The surface this nanobody covers spans a helix and neighbouring loops and strands in the N-terminal region of a Streptomyces bifunctional DNA primase/polymerase. All structures and outcomes here are computed, with each edit's effect inferred from the predicted interface rather than measured.

Target: MPPGSIEVRTVAAGGWWDAVRAPLDLGVQALWHLGDDSGAVIRDGFGGRLYWMVPPGSAAGWDMPLVRVLGRGSHVVVPPVHRVMGPGLCWQIPPTREREWTDPSRLRAALRTALLSEASRTA

Starting binder: EVQLVESGGGLVQAGESLRLSCAASGSISLYWLLGWYRQPPGKQREGVAAIFNNGITVYAESVKGRFAISKANAKNTVYLQMNSLRPEDTAVYYCKVRSAHGSYWGQGTQVTVSS

Modelled complex:
């Protein structure tokens, strides 16, 4: 993870990390299933999305509804390092030296469980 | 740093109800997750229910329709109403809150449901 900035920046995915994007409602359910095992998460409050940081290439081939993997060729807008509040772009969970990435297997499982729960709730 | 104290646990018969409370030493409005977890005897801690700051609530499948989570911001308290209790609900119940800066856990309260 590149060092944090005091300004919003656009960062190319595929270098330091890839991003996994989910709608906010689905994403908070995945956070529930991850418990304390989540690494860094960006919240786009106006766009209604959460973005997880994962190791580059580690989510390749994921095929889940509503979930988008952003790797090489994609860009992600990253909030300033200290912005953890607000209606717009902020860190839901900021990166730390000990945990920047979320484990891809745990994230995938959490998102699948959230998708199954969402289908039952809407039925 | 917030402190959380659970109360309301005890011994009850199957089919009865209990209401757990989690009193926080500071404002609960600072946390994007307020939740209840439990640890059954000899098993790992598992999620029971949570409220997120966007108003979404989640429940474990095993408690849906029987348990209800709520909160009172003015009292800095999170509640878990547990109806139609079953022996398998026997566990130590823990309160948890989470912000961008980390998670904070209570000490737990024992719930025992006899048949």
């Amino acid at each position: 993870m590149p060092p944090g900035s005091i300004e919003v920046r656009t960062v190319a995915a595929g270098g330091w990390w890839d991003a996994v994007r989910a709608p906010l409602d689905l994403g908070v359910q995945a956070l529930w299933h991850l418990g304390d095992d989540s690494g860094a998460v960006i919240r786009d409050g106006f766009g209604g999305r959460l973005y997880w940081m994962v190791p580059p290439g580690s989510a390749a081939g994921w095929d889940m509804p509503l979930v988008r993997v952003l790797g090489r060729g994609s860009h992600v807008v990253v909030p300033p390092v200290h912005r953890v509040m607000g209606p717009g772009l902020c860190w839901q969970i900021p990166p730390t030296r000990e945990r920047e990435w979320t484990d891809p297997s745990r994230l995938r499982a959490a998102l699948r469980t959230a998708l199954l729960s969402e289908a039952s709730r809407t039925a | 740093e917030v402190q959380l104290v659970e109360s309301g646990g005890g011994l009850v018969q199957a089919g009865e109800s209990l209401r757990l409370s989690c009193a926080a030493s500071g404002s609960i409005s600072l946390y994007w997750l307020l939740g209840w977890y439990r640890q059954p005897p000899g098993k790992q801690r598992e999620g029971v229910a949570a409220i997120f700051n966007n108003g979404i609530t989640v429940y474990a499948e095993s408690v849906k329709g029987r348990f209800a989570i709520s909160k009172a911001n003015a009292k800095n308290t999170v509640y878990l109403q547990m109806n139609s209790l079953r022996p398998e609900d026997t566990a130590v119940y823990y309160c948890k809150v989470r912000s961008a800066h980390g998670s904070y856990w209570g000490q737990g309260t024992q719930v025992t449901v006899s048949s």

Residues are numbered sequentially along each chain, not by an antibody scheme. Both chains have a Trp32, and edits always refer to the binder. The starting design is the first lead.

## Variant 1

CDR1 Leu33 has no lasting target contact, while CDR2 Val58 rests against target Gln29 and Trp32. Would you expect Leu33Met/Val58Phe to destabilise the complex?

Result: Yes, it is likely much less stable. No reliable binding arrangement emerges. Phenylalanine may crowd the helix, but either edit could be responsible.

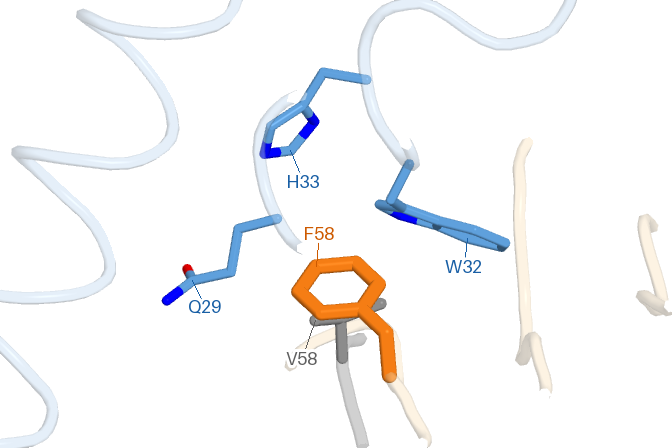
Val58Phe beside target Gln29, Trp32 and His33, with the old side chain gray, the new one orange and target residues blue. Only one of the repeated predictions is pictured each time, with dashes for its possible hydrogen bonds; the text follows the consensus of the predictions, so the two can differ.

## Variant 2

CDR2 Ala50 touches target Trp32. True or false: the Ala50Ile variant and the current lead should bind about equally?

Result: False; the variant is predicted to bind worse. Isoleucine keeps the contact, but the binder shifts. Despite new contacts elsewhere, binder Trp32 loses its hydrogen bond to the target Gln92 backbone. The branched side chain probably needs more room than is available.

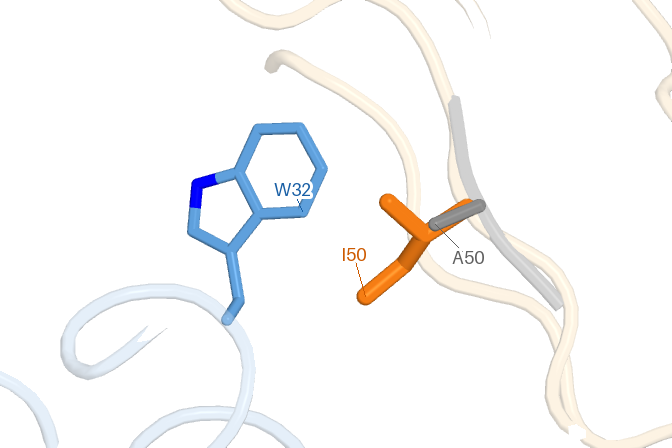
Ala50Ile near target Trp32, with the old binder overlaid on the new pose.

## Variant 3

CDR2 Phe52 lies against target Val28 and Trp32, and CDR3 Ala100 against target Val84 and Pro94. Does Phe52Gly/Ala100Val push affinity up or down?

Result: Predicted affinity falls steeply, and the binder's placement becomes uncertain. Losing the ring plausibly leaves a hole in the hydrophobic interface, though the valine may also contribute.

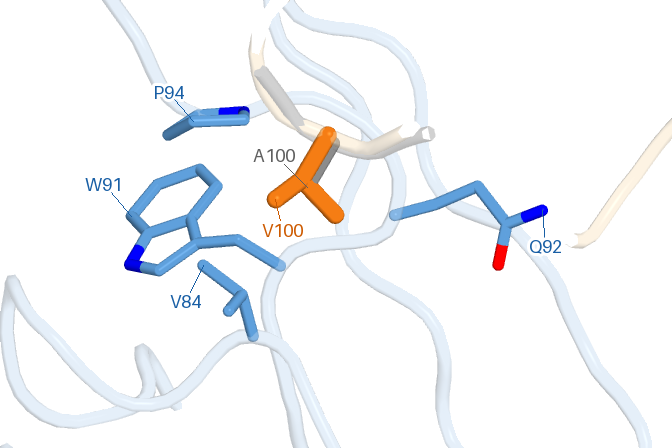
Ala100Val near target Val84, Trp91, Gln92 and Pro94, overlaid on the earlier pose.

## Variant 4

Binder Leu33 makes no persistent contact with the target. What is your verdict on Leu33Glu: tighter, looser or the same binding?

Result: Tighter, as modelled, and this becomes the current lead. Glu33 only grazes target Trp32. Binder Tyr37 loses its contact with that ring, and binder Lys96 its salt bridge to target Asp36, so the contacts do not explain the gain.

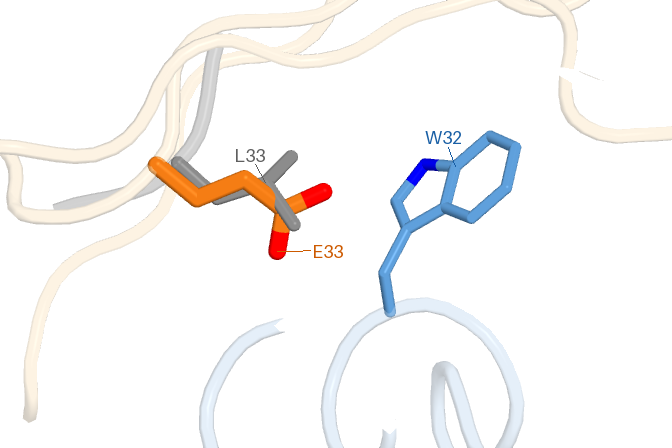
Leu33Glu beside target Trp32.

## Variant 5

CDR3 Ser103 now just brushes target Asp36. Should the Ser103Asn variant bind worse than the current lead?

Result: Yes, it is expected to bind worse. Asn103 forms a hydrogen bond to Asp36, which leaves the decline unexplained. In general, a hydrogen bond need not repay the cost of displacing water.

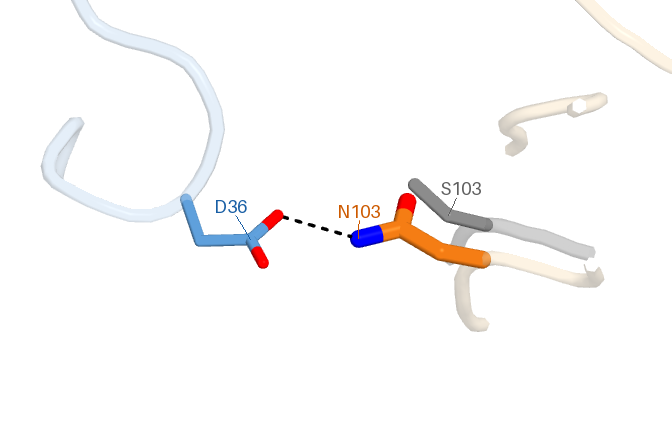
Ser103Asn beside target Asp36.

## Variant 6

CDR2 Ile56 sits against target Asp25 and Val28, while CDR3 Ser99 has no regular target contact. What does Ile56Val/Ser99Asn do to target engagement?

Result: Engagement is predicted to strengthen, and both edits enter the current lead. Val56 keeps both contacts and adds target Gln29, while Asn99 stays unengaged. The shorter side chain may fit the helix better, but neither edit is tested alone.

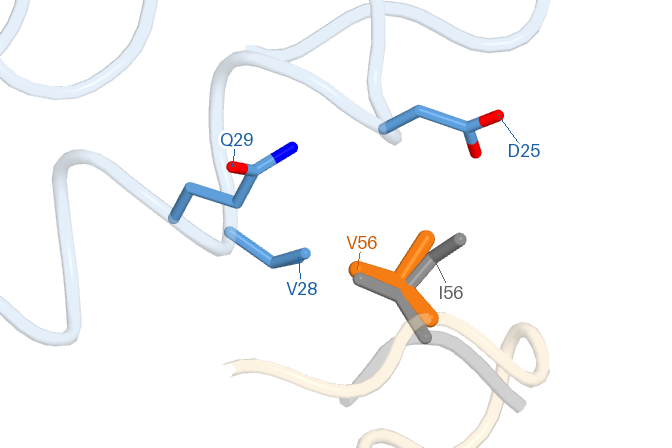
Ile56Val beside target Asp25, Val28 and Gln29.

## Variant 7

Binder Trp32, in CDR1, nestles against target Leu31, Gln92 and Ile93 and hydrogen-bonds to the Gln92 backbone. CDR2 Thr57 skims target Arg121. Would you expect Trp32Glu/Thr57Gln to destabilise the complex?

Result: Yes, severely, in the prediction, which finds no dependable pose. A charge probably suits this partly hydrophobic site poorly, although Gln57's share is unknown.

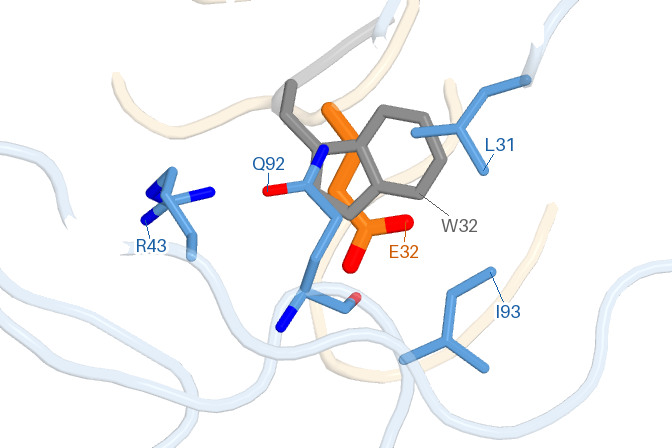
Trp32Glu near target Leu31, Arg43, Gln92 and Ile93, overlaid on the earlier pose.

## Variant 8

CDR3 His101 leans on target Val84. True or false: the His101Phe variant and the current lead should bind about equally?

Result: True, predicted binding is similar, and the lead stays. Phenylalanine also meets Val84, suggesting that either ring serves.

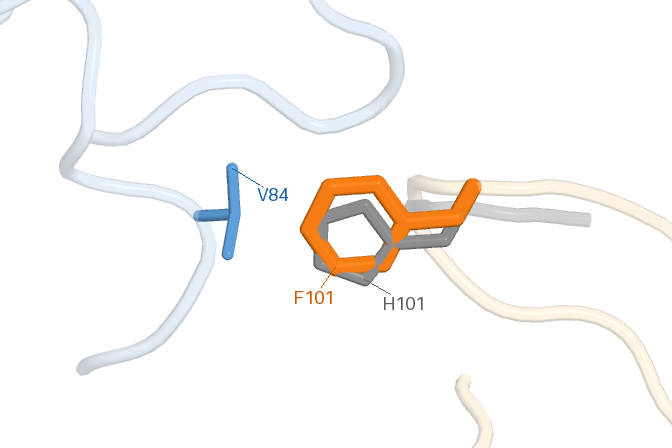
His101Phe beside target Val84.

## Variant 9

Binder Trp32 spans target Leu31, Gln92 and Ile93. CDR2 Asn54 touches target Leu24 and hydrogen-bonds to Asp25. Which way does Trp32Phe/Asn54Asp move affinity?

Result: Down, by prediction. Phe32 keeps Leu31 and Gln92 but loses Ile93 and the backbone hydrogen bond, having no ring NH to donate. Asp54 brings negative charge near Asp25. Either change could explain the decline.

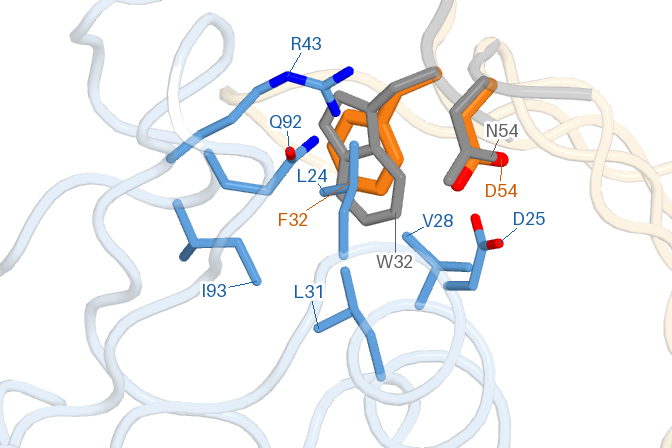
Trp32Phe/Asn54Asp among target Leu24, Asp25, Val28, Leu31, Arg43, Gln92 and Ile93.

## Variant 10

Binder Val58 contacts target Gln29 and Trp32. Is binding tighter, looser or the same with Val58Leu?

Result: About the same in the model, so valine stays. Leucine keeps both contacts, suggesting room for a modestly larger aliphatic group. Binder Ser103 gains a hydrogen bond to target Asp36, while binder Val56 loses target Gln29.

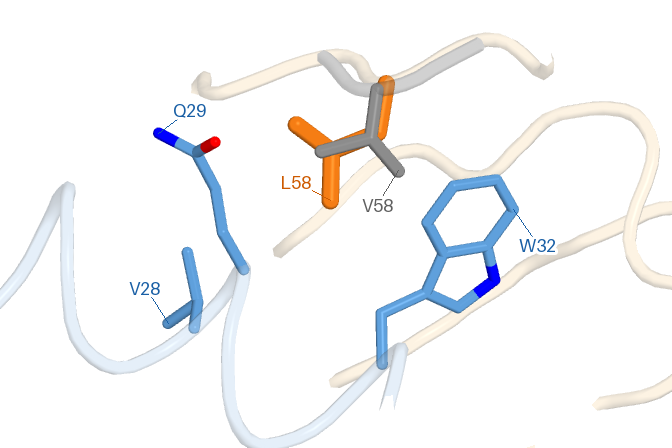
Val58Leu beside target Val28, Gln29 and Trp32.

## Variant 11

Binder Ala50 meets target Trp32, and binder Ala100 meets target Val84. Should the Ala50Leu/Ala100Met variant bind worse than the current lead?

Result: Yes, it is predicted to bind far worse. Leu50 still touches target Trp32, but Met100 leaves Val84 and only grazes target Thr96. The binder moves, and its Phe52 loses target Trp32. The shift recalls Ala50Ile and suggests crowding at position 50, though methionine may add to it.

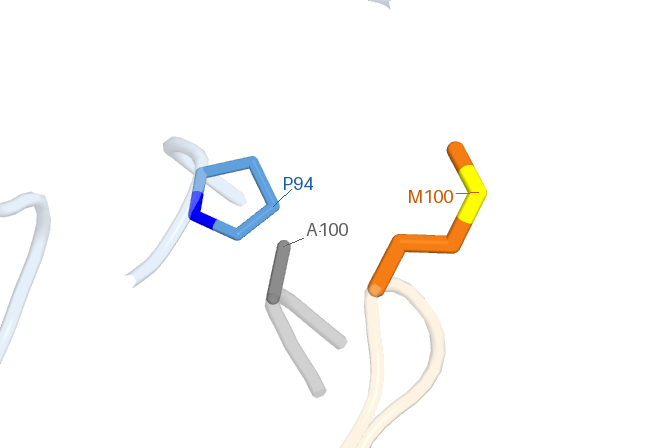
Ala100Met near target Pro94, with the old binder overlaid on the new pose.

## Variant 12

CDR1 Leu30 lightly touches target Met85, and binder Phe52 covers target Val28 and Trp32. What does Leu30Asn/Phe52Trp mean for engagement?

Result: Engagement is probably much weaker. Asn30 has no lasting contact, Trp52 keeps both partners, and binder Val56 loses target Gln29. The larger ring may fit awkwardly, but these small contact changes hardly explain so large a drop.

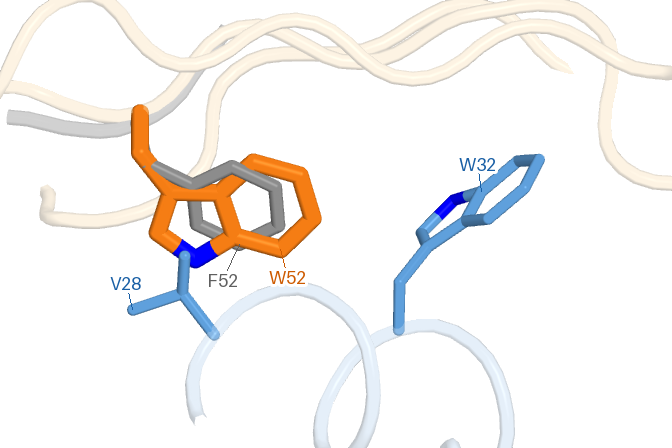
Phe52Trp beside target Val28 and Trp32.

## Variant 13

Binder Phe52 contacts target Val28 and Trp32, while binder Asn54 contacts target Leu24 and Asp25. Would you expect Phe52Tyr/Asn54His to destabilise the complex?

Result: Yes, a large loss of stability is predicted. Tyr52 keeps Val28 but loses target Trp32. His54 retains Leu24 and the Asp25 hydrogen bond and adds Val28. Suspicion falls on tyrosine's hydroxyl in a nonpolar spot, without clearing histidine.

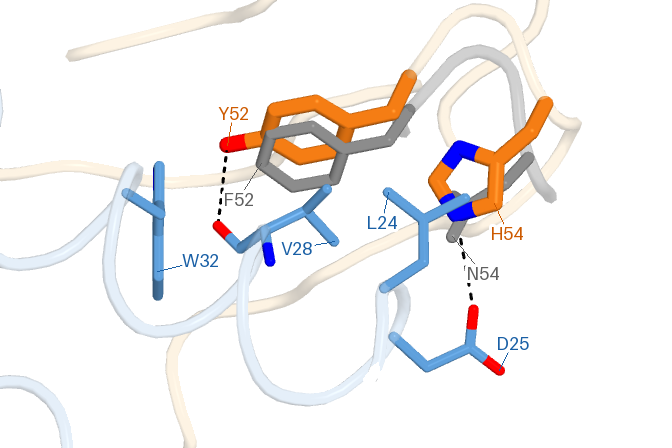
Phe52Tyr/Asn54His beside target Leu24, Asp25, Val28 and Trp32.

## Variant 14

Binder Phe52 rests on target Val28 and Trp32, and binder Ala100 on target Val84. True or false: the Phe52Tyr/Ala100Pro variant and the current lead should bind about equally?

Result: False; modelled binding is far worse. Tyr52 keeps both partners and hydrogen-bonds to their backbones, while Pro100 touches target Val84 and Pro94. These added contacts do not explain the loss. Tyr52 is common to both this variant and the previous one, but proline could also strain CDR3.

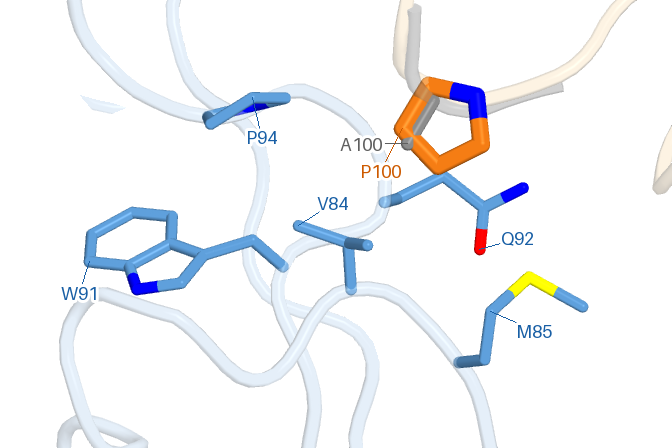
Ala100Pro near target Val84, Met85, Trp91, Gln92 and Pro94.

## Variant 15

In CDR2, Asn53 just reaches target Arg43, and Thr57 just reaches target Arg121. Does Asn53Asp/Thr57Leu raise or lower affinity?

Result: It raises predicted affinity, and both edits join the current lead. Asp53 forms a salt bridge with Arg43, while Leu57 has no persistent target contact. Charge pairing is the likelier cause, though it is not isolated.

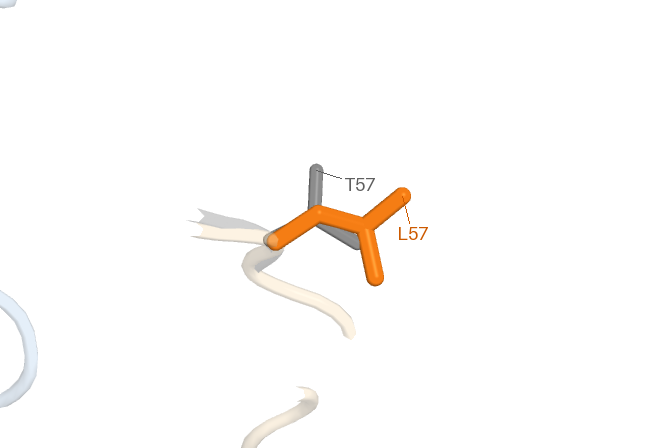
Thr57Leu, with no target residue close enough to draw.

## Variant 16

CDR2 Tyr59 makes glancing contact with target Trp32. Does Tyr59Trp give tighter, looser or the same binding?

Result: Much the same, as computed, so the lead stands. Trp59 only brushes target Trp32 and Ser120, probably too peripherally for its size to matter.

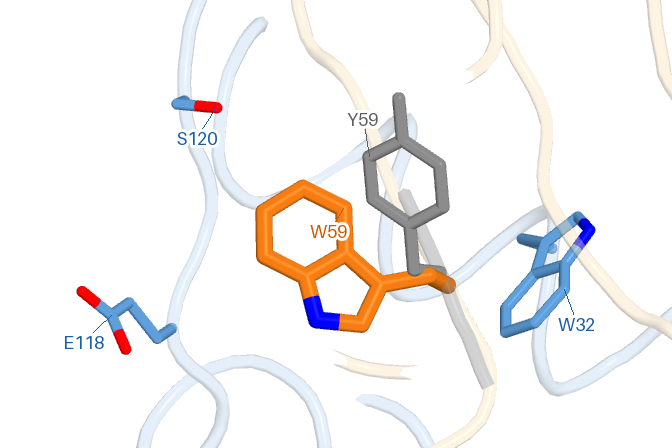
Tyr59Trp near target Trp32, Glu118 and Ser120.

## Variant 17

Binder Tyr59 and His101 now lightly touch target Trp32 and Val84, respectively. Should the Tyr59Phe/His101Val variant bind worse than the current lead?

Result: No, it should bind about as well, and the lead is unchanged. Phe59 still grazes target Trp32, and Val101 makes no regular contact. Both positions appear tolerant.

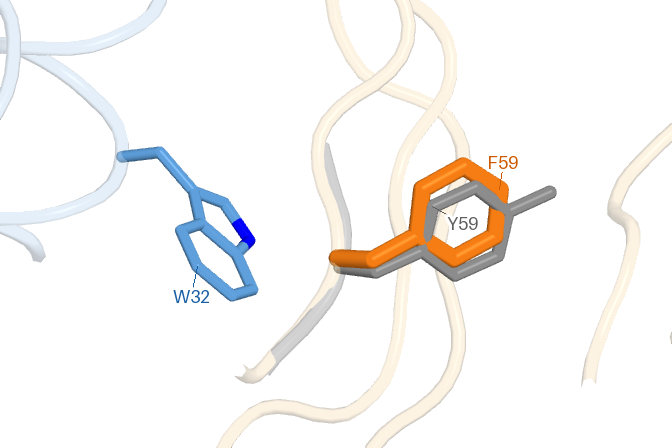
Tyr59Phe near target Trp32.

## Variant 18

Binder Asp53 pairs with target Arg43, and binder Ala100 touches target Val84. How does Asp53Ser/Ala100Ser affect engagement?

Result: Engagement is probably weaker. Ser53 loses the salt bridge, while Ser100 keeps Val84 and hydrogen-bonds to the backbones of target Trp91 and Gln92. This fits a useful role for Asp53, though a polar group at position 100 could carry its own cost.

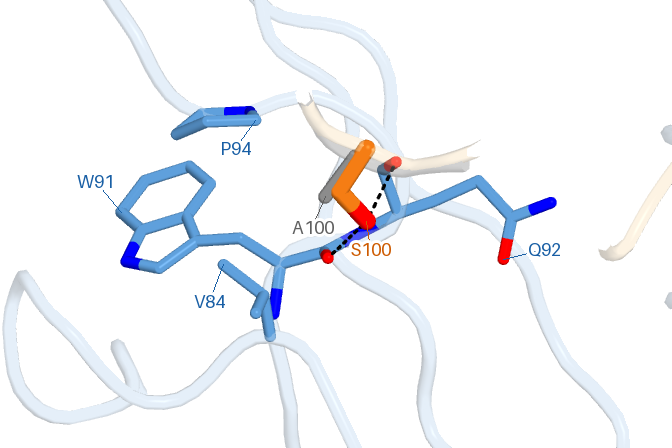
Ala100Ser near target Val84, Trp91, Gln92 and Pro94.

## Variant 19

Binder Trp32 contacts target Leu31, Gln92 and Ile93, and binder Asn54 contacts target Leu24 and Asp25. Would you expect Trp32Asn/Asn54Trp to destabilise the complex?

Result: Yes, it is likely far less stable. Asn32 hydrogen-bonds to the backbones of target Val84, Trp91 and Gln92. Trp54 meets target Leu24, Val28 and Arg43 but loses the Asp25 bond. The binder shifts, breaking several CDR2 contacts with the helix. The new polar contacts apparently cannot replace the lost packing, whichever edit drives the move.

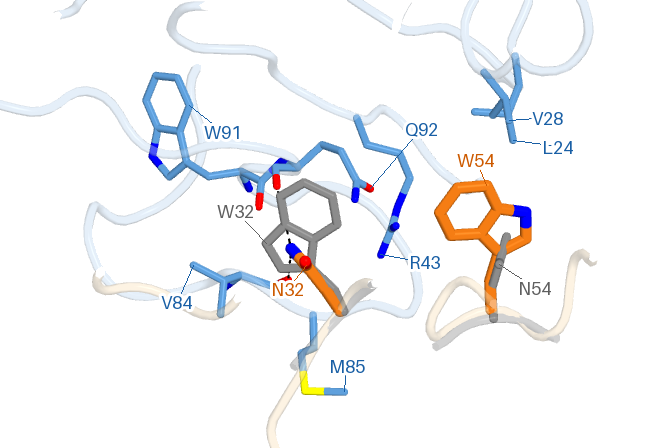
Trp32Asn/Asn54Trp among target Leu24, Val28, Arg43, Val84, Met85, Trp91 and Gln92, with the old binder overlaid on the new pose.

## What this target wants

The best design is variant 15, carrying Leu33Glu/Asn53Asp/Ile56Val/Thr57Leu/Ser99Asn. It has a confidently modelled interface and is predicted to bind far better than the start.

Final binder: EVQLVESGGGLVQAGESLRLSCAASGSISLYWELGWYRQPPGKQREGVAAIFDNGVLVYAESVKGRFAISKANAKNTVYLQMNSLRPEDTAVYYCKVRNAHGSYWGQGTQVTVSS

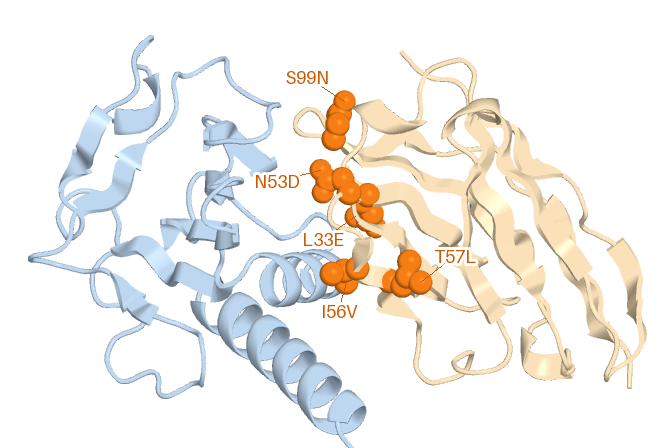
The final complex, with the target pale blue, the binder pale orange and side chains that differ from the start as orange spheres.

The predictions favor a closely fitted hydrophobic centre: binder Trp32 against target Leu31, Gln92 and Ile93, binder Phe52 over target Val28 and Trp32, and a small Ala50 beside them. Every variant replacing these fares worse, although only position 50 is tested alone. Modest aliphatic side chains suit the helix, with valine at binder position 56 and valine or leucine at 58.

Around that centre, they favor binder Asp53 opposite target Arg43 and a neutral hydrogen-bonding Asn54 by target Asp25. Binder Arg98 bonds to the target Gly35 backbone but is never varied, and no variant replacing Ala100, beside target Val84, improves matters. Binder Glu33 helps for unclear reasons, while positions 59 and 101 tolerate the changes tried.

They argue against bulk at binder position 50, asparagine at 103 and, less certainly, negative charge near target Asp25 or trading the central aromatic rings for extra hydrogen bonds.